The target is a ubiquitin-like domain-containing protein from Pentapetalae.

Target sequence: MAKLKVAGAWVGVLEVELDNWTVPMLRAEVARRSNLGTESINLISAGKVLRDDDGSQKLSQLGLKNNSKVLSSRVAVDEGKSLKAKFLAEEERIARLARLNGLGAEAASLPSSQQGVLGD

Starting binder: SKKLKLLIFKRRIKKQKAIIKYLKKKAKGDKELQELVDAVSEANDEAYDIYEKFKKSGDKKIADDLTDFLLKIAIFLINLAIEIKKANQ

Modelled complex:
Amino acid sequence: MAKLKVAGAWVGVLEVELDNWTVPMLRAEVARRSNLGTESINLISAGKVLRDDDGSQKLSQLGLKNNSKVLSSRVAVDEGKSLKAKFLAEEERIARLARLNGLGAEAASLPSSQQGVLGD
Amino acid sequence: SKKLKLLIFKRRIKKQKAIIKYLKKKAKGDKELQELVDAVSEANDEAYDIYEKFKKSGDKKIADDLTDFLLKIAIFLINLAIEIKKANQ
Repeated sequence: MAKLKVAGAWVGVLEVELDNWTVPMLRAEVARRSNLGTESINLISAGKVLRDDDGSQKLSQLGLKNNSKVLSSRVAVDEGKSLKAKFLAEEERIARLARLNGLGAEAASLPSSQQGVLGD
Repeated sequence: SKKLKLLIFKRRIKKQKAIIKYLKKKAKGDKELQELVDAVSEANDEAYDIYEKFKKSGDKKIADDLTDFLLKIAIFLINLAIEIKKANQ
């Protein structure tokens, strides 16, 4: 038995069997505890998005260990669309700036400016 | 292009790092919230490792995986910011 520290859609500690549990099993347990449908939950841990298509692999094979942190998030349709749209808009803005600063075939030469301030 | 994607990924990772730094300050005095901020900080550091792999290989699958990973971190950060705001009220 190992402990997973879950945060986000549900906050708590799950006792799991890392060698026997799969991502669908973990997702189902988080969904049950948070009163959300399994389709409404994203899980990330160990540098990965934990997807059901990894479902034949055990949690230990995915790099989870005792006291691993599992980040869960609700997939709200409107929030997800808004954030994805912001990501796409940022990409388009950066591409436009690269074209304006580029000289012909050097459109791949990107501005080296960095924006380190966010949210104030 | 690969150079454009590299810039975008680096800027997004850096923006998320700044948000995490801000949330660390707002989470002071709450050990559970601090642990959550530390966890997402670790995830954002892992995103940088994936970025370096993409930089070396140019593999489109690695870029697609990184895009999805960064999006999921950003969603988590929004949820965490809400929880921290509730705790400070």

All structures and binding effects described here come from computation rather than measurement.

Problem: What does the substitution K72D, in the binder's third helix, do to the starting design?

Solution: It is expected to hurt badly. K72 lies against target N42, I44 and V49, while the mutant has no reliable pose. A short, charged aspartate probably suits this largely hydrophobic patch poorly. The starting design remains the incumbent.

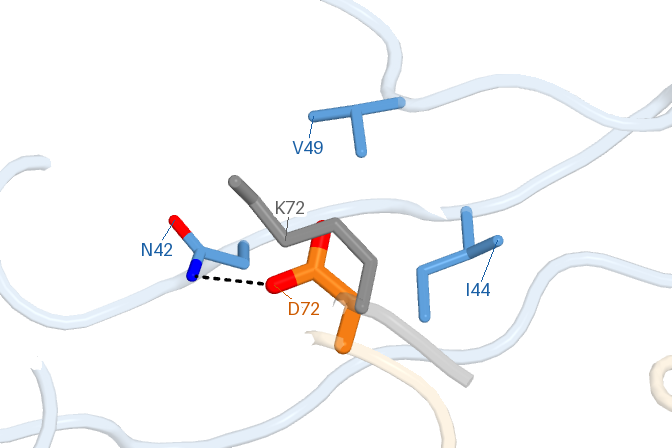
K72D beside target N42, I44 and V49, with the old side chain gray, the new one orange and the target's residues blue. In every panel, a dashed line is a polar contact in that particular model; the discussion ignores those that don't recur across predictions.

Problem: How does N79Q, further along that helix, compare?

Solution: Predicted binding is essentially unchanged. N79 only grazes target S73, R74 and E79. The longer glutamine rests against R74 and hydrogen-bonds to its backbone, but this brings no clear gain, and N79 stays.

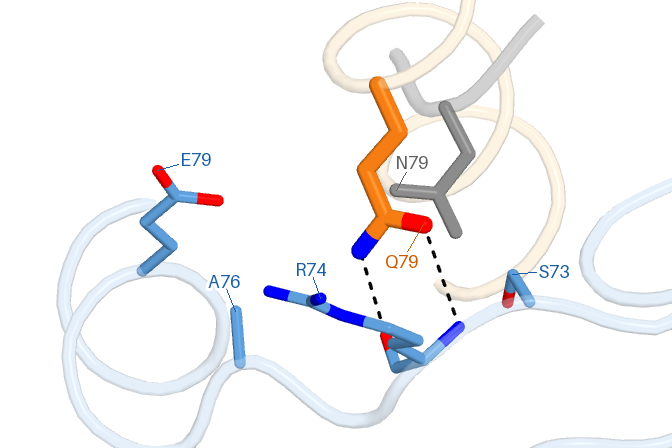
N79Q with target S73, R74, A76 and E79.

Problem: What happens with K72Y?

Solution: Predicted affinity holds about level. Tyrosine covers target N42, I44 and V49, its ring apparently standing in for lysine's hydrocarbon stem, while binder F69 loses touch with V49. The incumbent stands.

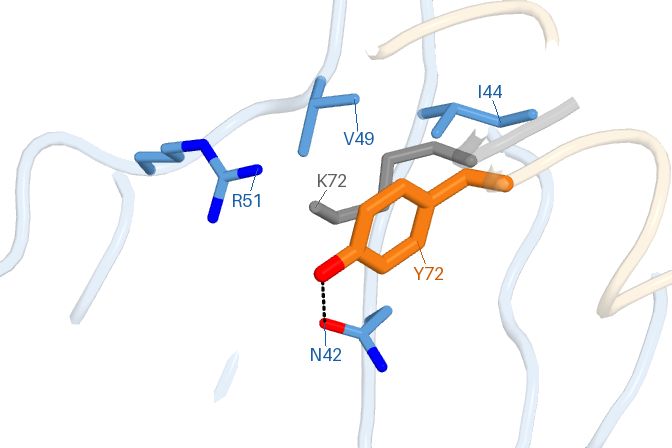
K72Y with target N42, I44, V49 and R51.

Problem: What follows from combining K3W in the first helix with A74F in the third?

Solution: Predicted binding is much weaker, and both are dropped. K3 has no lasting target contact, whereas A74 sits against target F87. The mutant cannot be placed with confidence. Crowding at F87 is plausible, but the pair's effects cannot be separated.

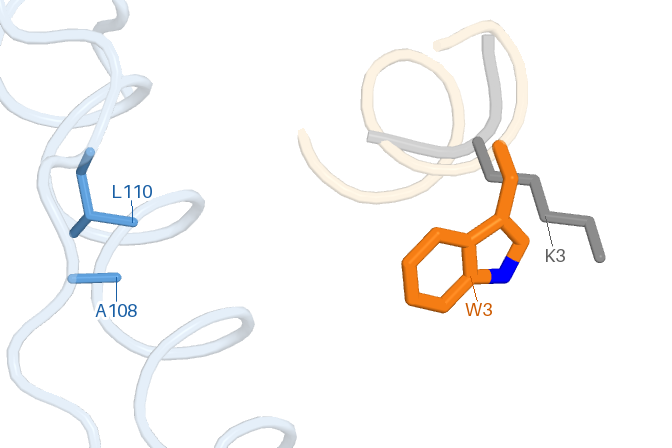
K3W with target A108 and L110.

Problem: How does K72R fare?

Solution: It is predicted to destabilize the complex, so lysine stays. Arginine still meets target N42, I44 and V49, but brings its positive charge close to target R51, which suggests repulsion. Binder V40 also loses contact with target L71.

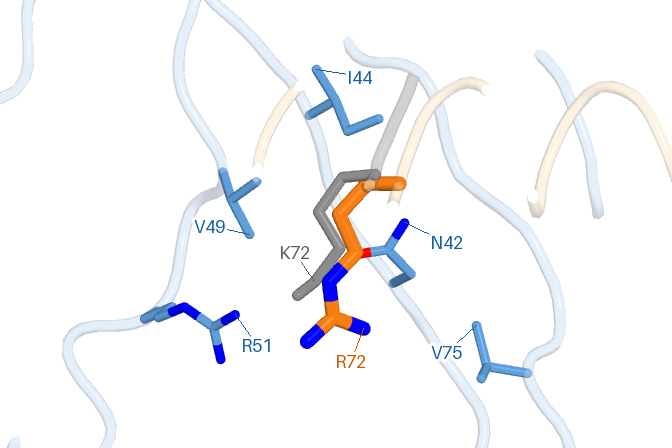
K72R with target N42, I44, V49, R51 and V75.

Problem: What is the effect of A74D?

Solution: Predicted affinity decreases sharply, and alanine is retained. Its methyl group rests on target F87; with aspartate, no dependable pose emerges. Pressing a carboxylate against an aromatic ring likely costs it water without supplying a polar partner.

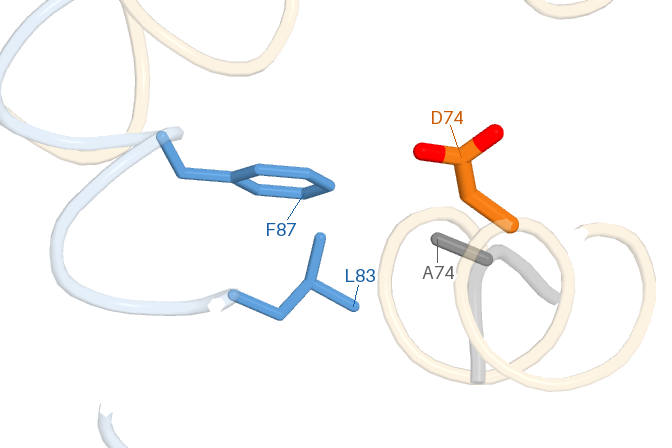
A74D laid onto the earlier design's pose, with target L83 and F87.

Problem: What does I8Y do in the first helix?

Solution: It makes little difference to predicted binding. I8 touches target E91 and I94, whereas tyrosine keeps only E91, and the binder shifts position. The larger ring seems tolerated without adding anything, and is not adopted.

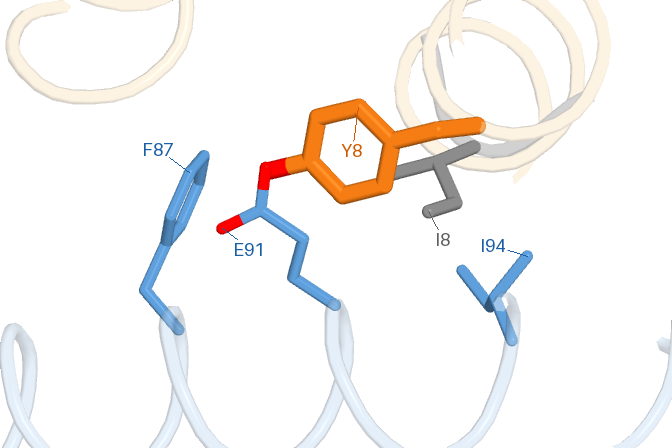
I8Y with target F87, E91 and I94.

Problem: What comes of pairing L36N in the second helix with I78M in the third?

Solution: Predicted binding is greatly improved, and this mutant becomes the incumbent. L36 leans on target A7, whereas asparagine hydrogen-bonds to the backbone of target G8. Position 78 trades target L83 for E79. Binder E32 also gains contact with target V11, and binder E46 with target A46. An amide is a good partner for exposed loop backbone, but neither substitution can take sole credit.

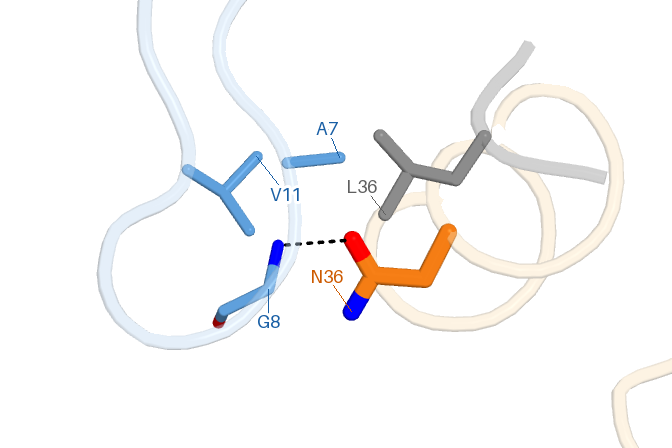
L36N with target A7, G8 and V11.

Problem: How do R11Y in the first helix and E42D in the second compare with the new incumbent?

Solution: Together they leave predicted affinity about the same. R11 forms a salt bridge with target E90 and touches target I94; tyrosine lies against both, without the charge pairing. Aspartate preserves the salt bridge from E42 to target K69. Neither substitution is carried forward.

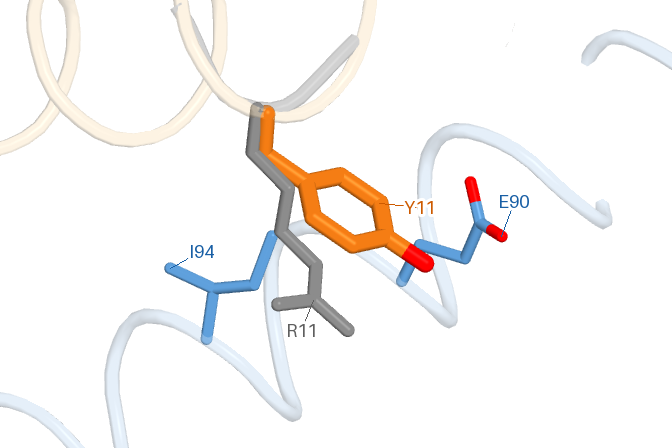
R11Y with target E90 and I94.

Problem: What about K14R, in the first helix?

Solution: Predicted binding hardly moves. Neither side chain makes sustained contact with the target, and the charge is conserved, so there is presumably little to gain or lose. K14 remains.

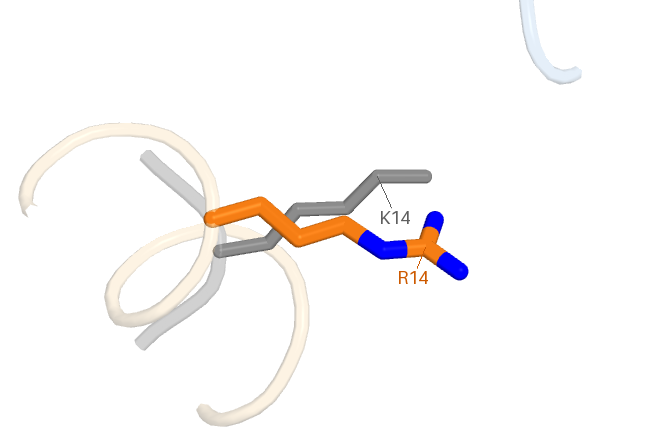
K14R, with no target residue near enough to be drawn.

Problem: What happens when E42D accompanies F69E, in the third helix?

Solution: Predicted binding is severely reduced, and the incumbent stands. Binder F69 spans target I44, G47, K48 and V49, but glutamate keeps only V49. The pose moves: D42 lies against target G47 without the salt bridge to target K69, and binder N36 swaps its hydrogen bond from target G8 to K69. Since E42D is tolerated alongside R11Y, losing the aromatic ring is the likelier cause, though this pair cannot prove it.

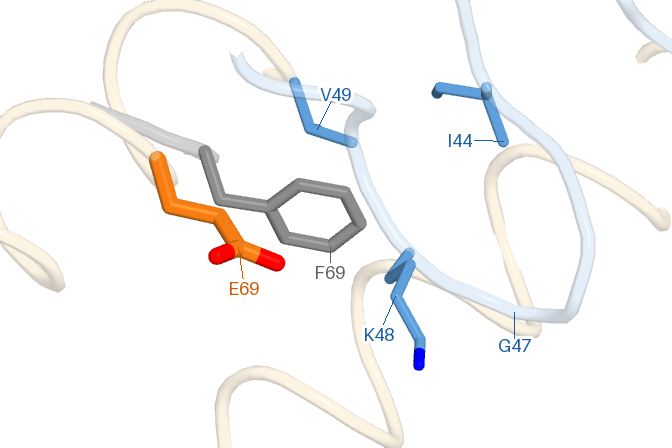
F69E with target I44, G47, K48 and V49.

Problem: How does E32D, in the second helix, perform?

Solution: It is expected to be roughly neutral. Both acids touch target V11, so the contact apparently survives a shorter side chain. E32 is kept.

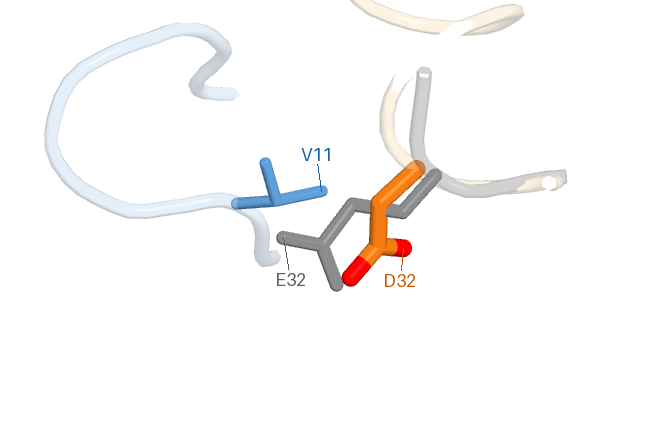
E32D with target V11.

Problem: What does N36Y do?

Solution: Predicted affinity decreases steeply, so asparagine stays. Tyrosine lies on target A7 and gives up the hydrogen bond to target G8. Binder E32, E42 and E46 also lose their links to target V11, K69 and A46, respectively. Like the original leucine, tyrosine touches A7 without bonding to G8, which suggests that a small polar group seats this helix better.

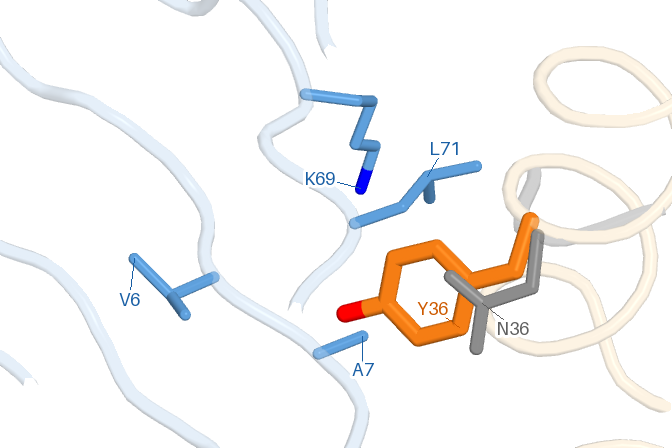
N36Y with the old binder laid onto the new pose, beside target V6, A7, K69 and L71.

Problem: What is the result of F69I?

Solution: This substitution is predicted to destabilize the complex heavily, and is set aside. Of the target patch under phenylalanine, isoleucine holds only K48, losing I44, G47 and V49. Binder K72 also parts from target V49, and binder R11 from target I94. Hydrophobicity alone seems insufficient; with glutamate also covering little of the patch, the ring's breadth probably matters.

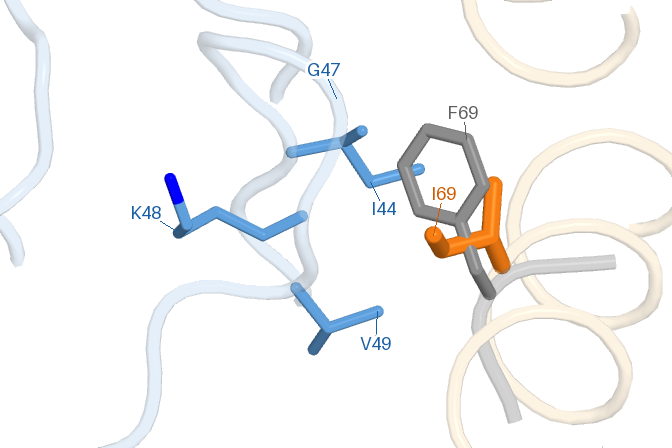
F69I with target I44, G47, K48 and V49.

Problem: How does K72G compare?

Solution: Predicted binding is stronger, making this mutant the incumbent. Lysine's packing on target N42, I44 and V49 gives way to faint contact with N42, I44 and S73. Binder E42 gains packing on target K69, while binder D68 and F69 lose V49 and binder F76 loses S73. These contacts do not explain the gain. Glycine usually costs helix stability, but here it may spare the interface a partly buried charge without adding tyrosine's bulk.

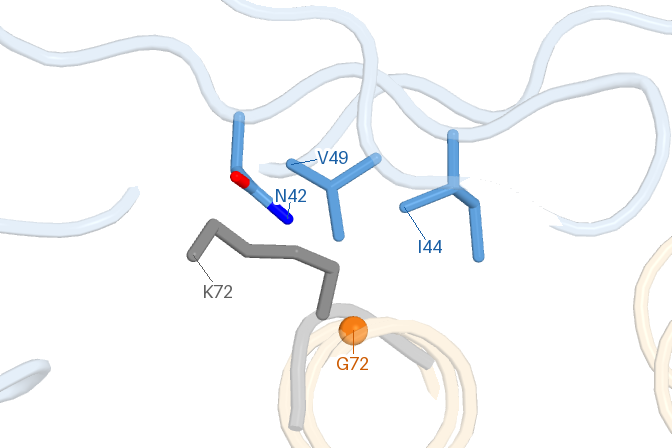
K72G with target N42, I44 and V49.

Problem: What do G72D and N79Q do together?

Solution: They are expected to hurt substantially, and neither is kept. Aspartate presses on target I44 and V49, where glycine makes little contact. In this incumbent N79 already hydrogen-bonds to the backbone of target R74; glutamine retains that bond and adds packing. Binder L7 loses target I94, and binder M78 replaces binder L71 against target L83. The earlier single substitutions point to aspartate, since K72D is very damaging in the predictions and N79Q is neutral.

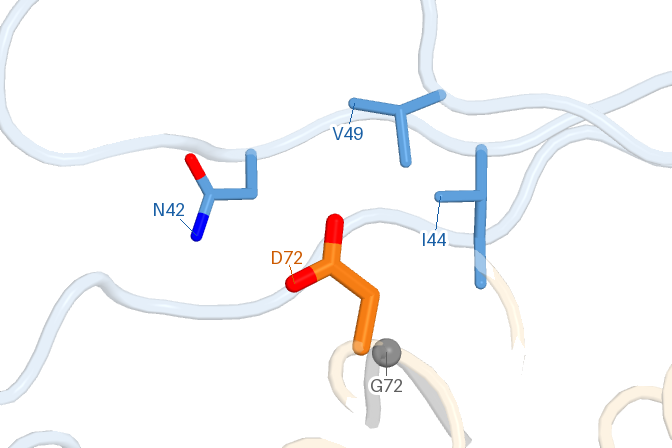
G72D with target N42, I44 and V49.

The best design carries L36N, K72G and I78M. Its modelled interface is confident, and its predicted binding is far stronger than that of the starting design.

Final binder: SKKLKLLIFKRRIKKQKAIIKYLKKKAKGDKELQENVDAVSEANDEAYDIYEKFKKSGDKKIADDLTDFLLGIAIFLMNLAIEIKKANQ

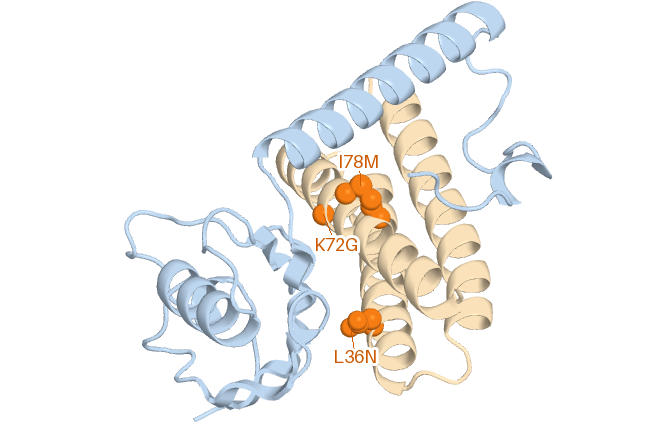
The final complex, with the target pale blue, the binder pale orange and the side chains that differ from the start as orange spheres.

What, then, does this target want from a binder? The predictions favor a broad aromatic ring at binder position 69, over target I44, G47 and K48, and glycine at 72. They favor a small nonpolar residue at 74 against target F87, and asparagine at 36 to meet the backbone of target G8, with methionine at 78, whose own contribution is unresolved.

The modelled interface also rests on hydrophobic contacts largely untested here: binder L4, L7 and I8 along the target helix bearing I94 and A95, binder L71 and I75 at target L83, and binder A39, V40 and F76 around target L71. Binder R11, E42 and D68 pair with target E90, K69 and R51, while binder R12, E46 and N79 hydrogen-bond to target backbone. The substitutions tried at 8, 14, 32 and, alone, at 79 change little.

The predictions disfavor aspartate at 72 or 74, arginine at 72 near target R51, tyrosine at 36, and trading the ring at 69 for isoleucine or, probably, glutamate.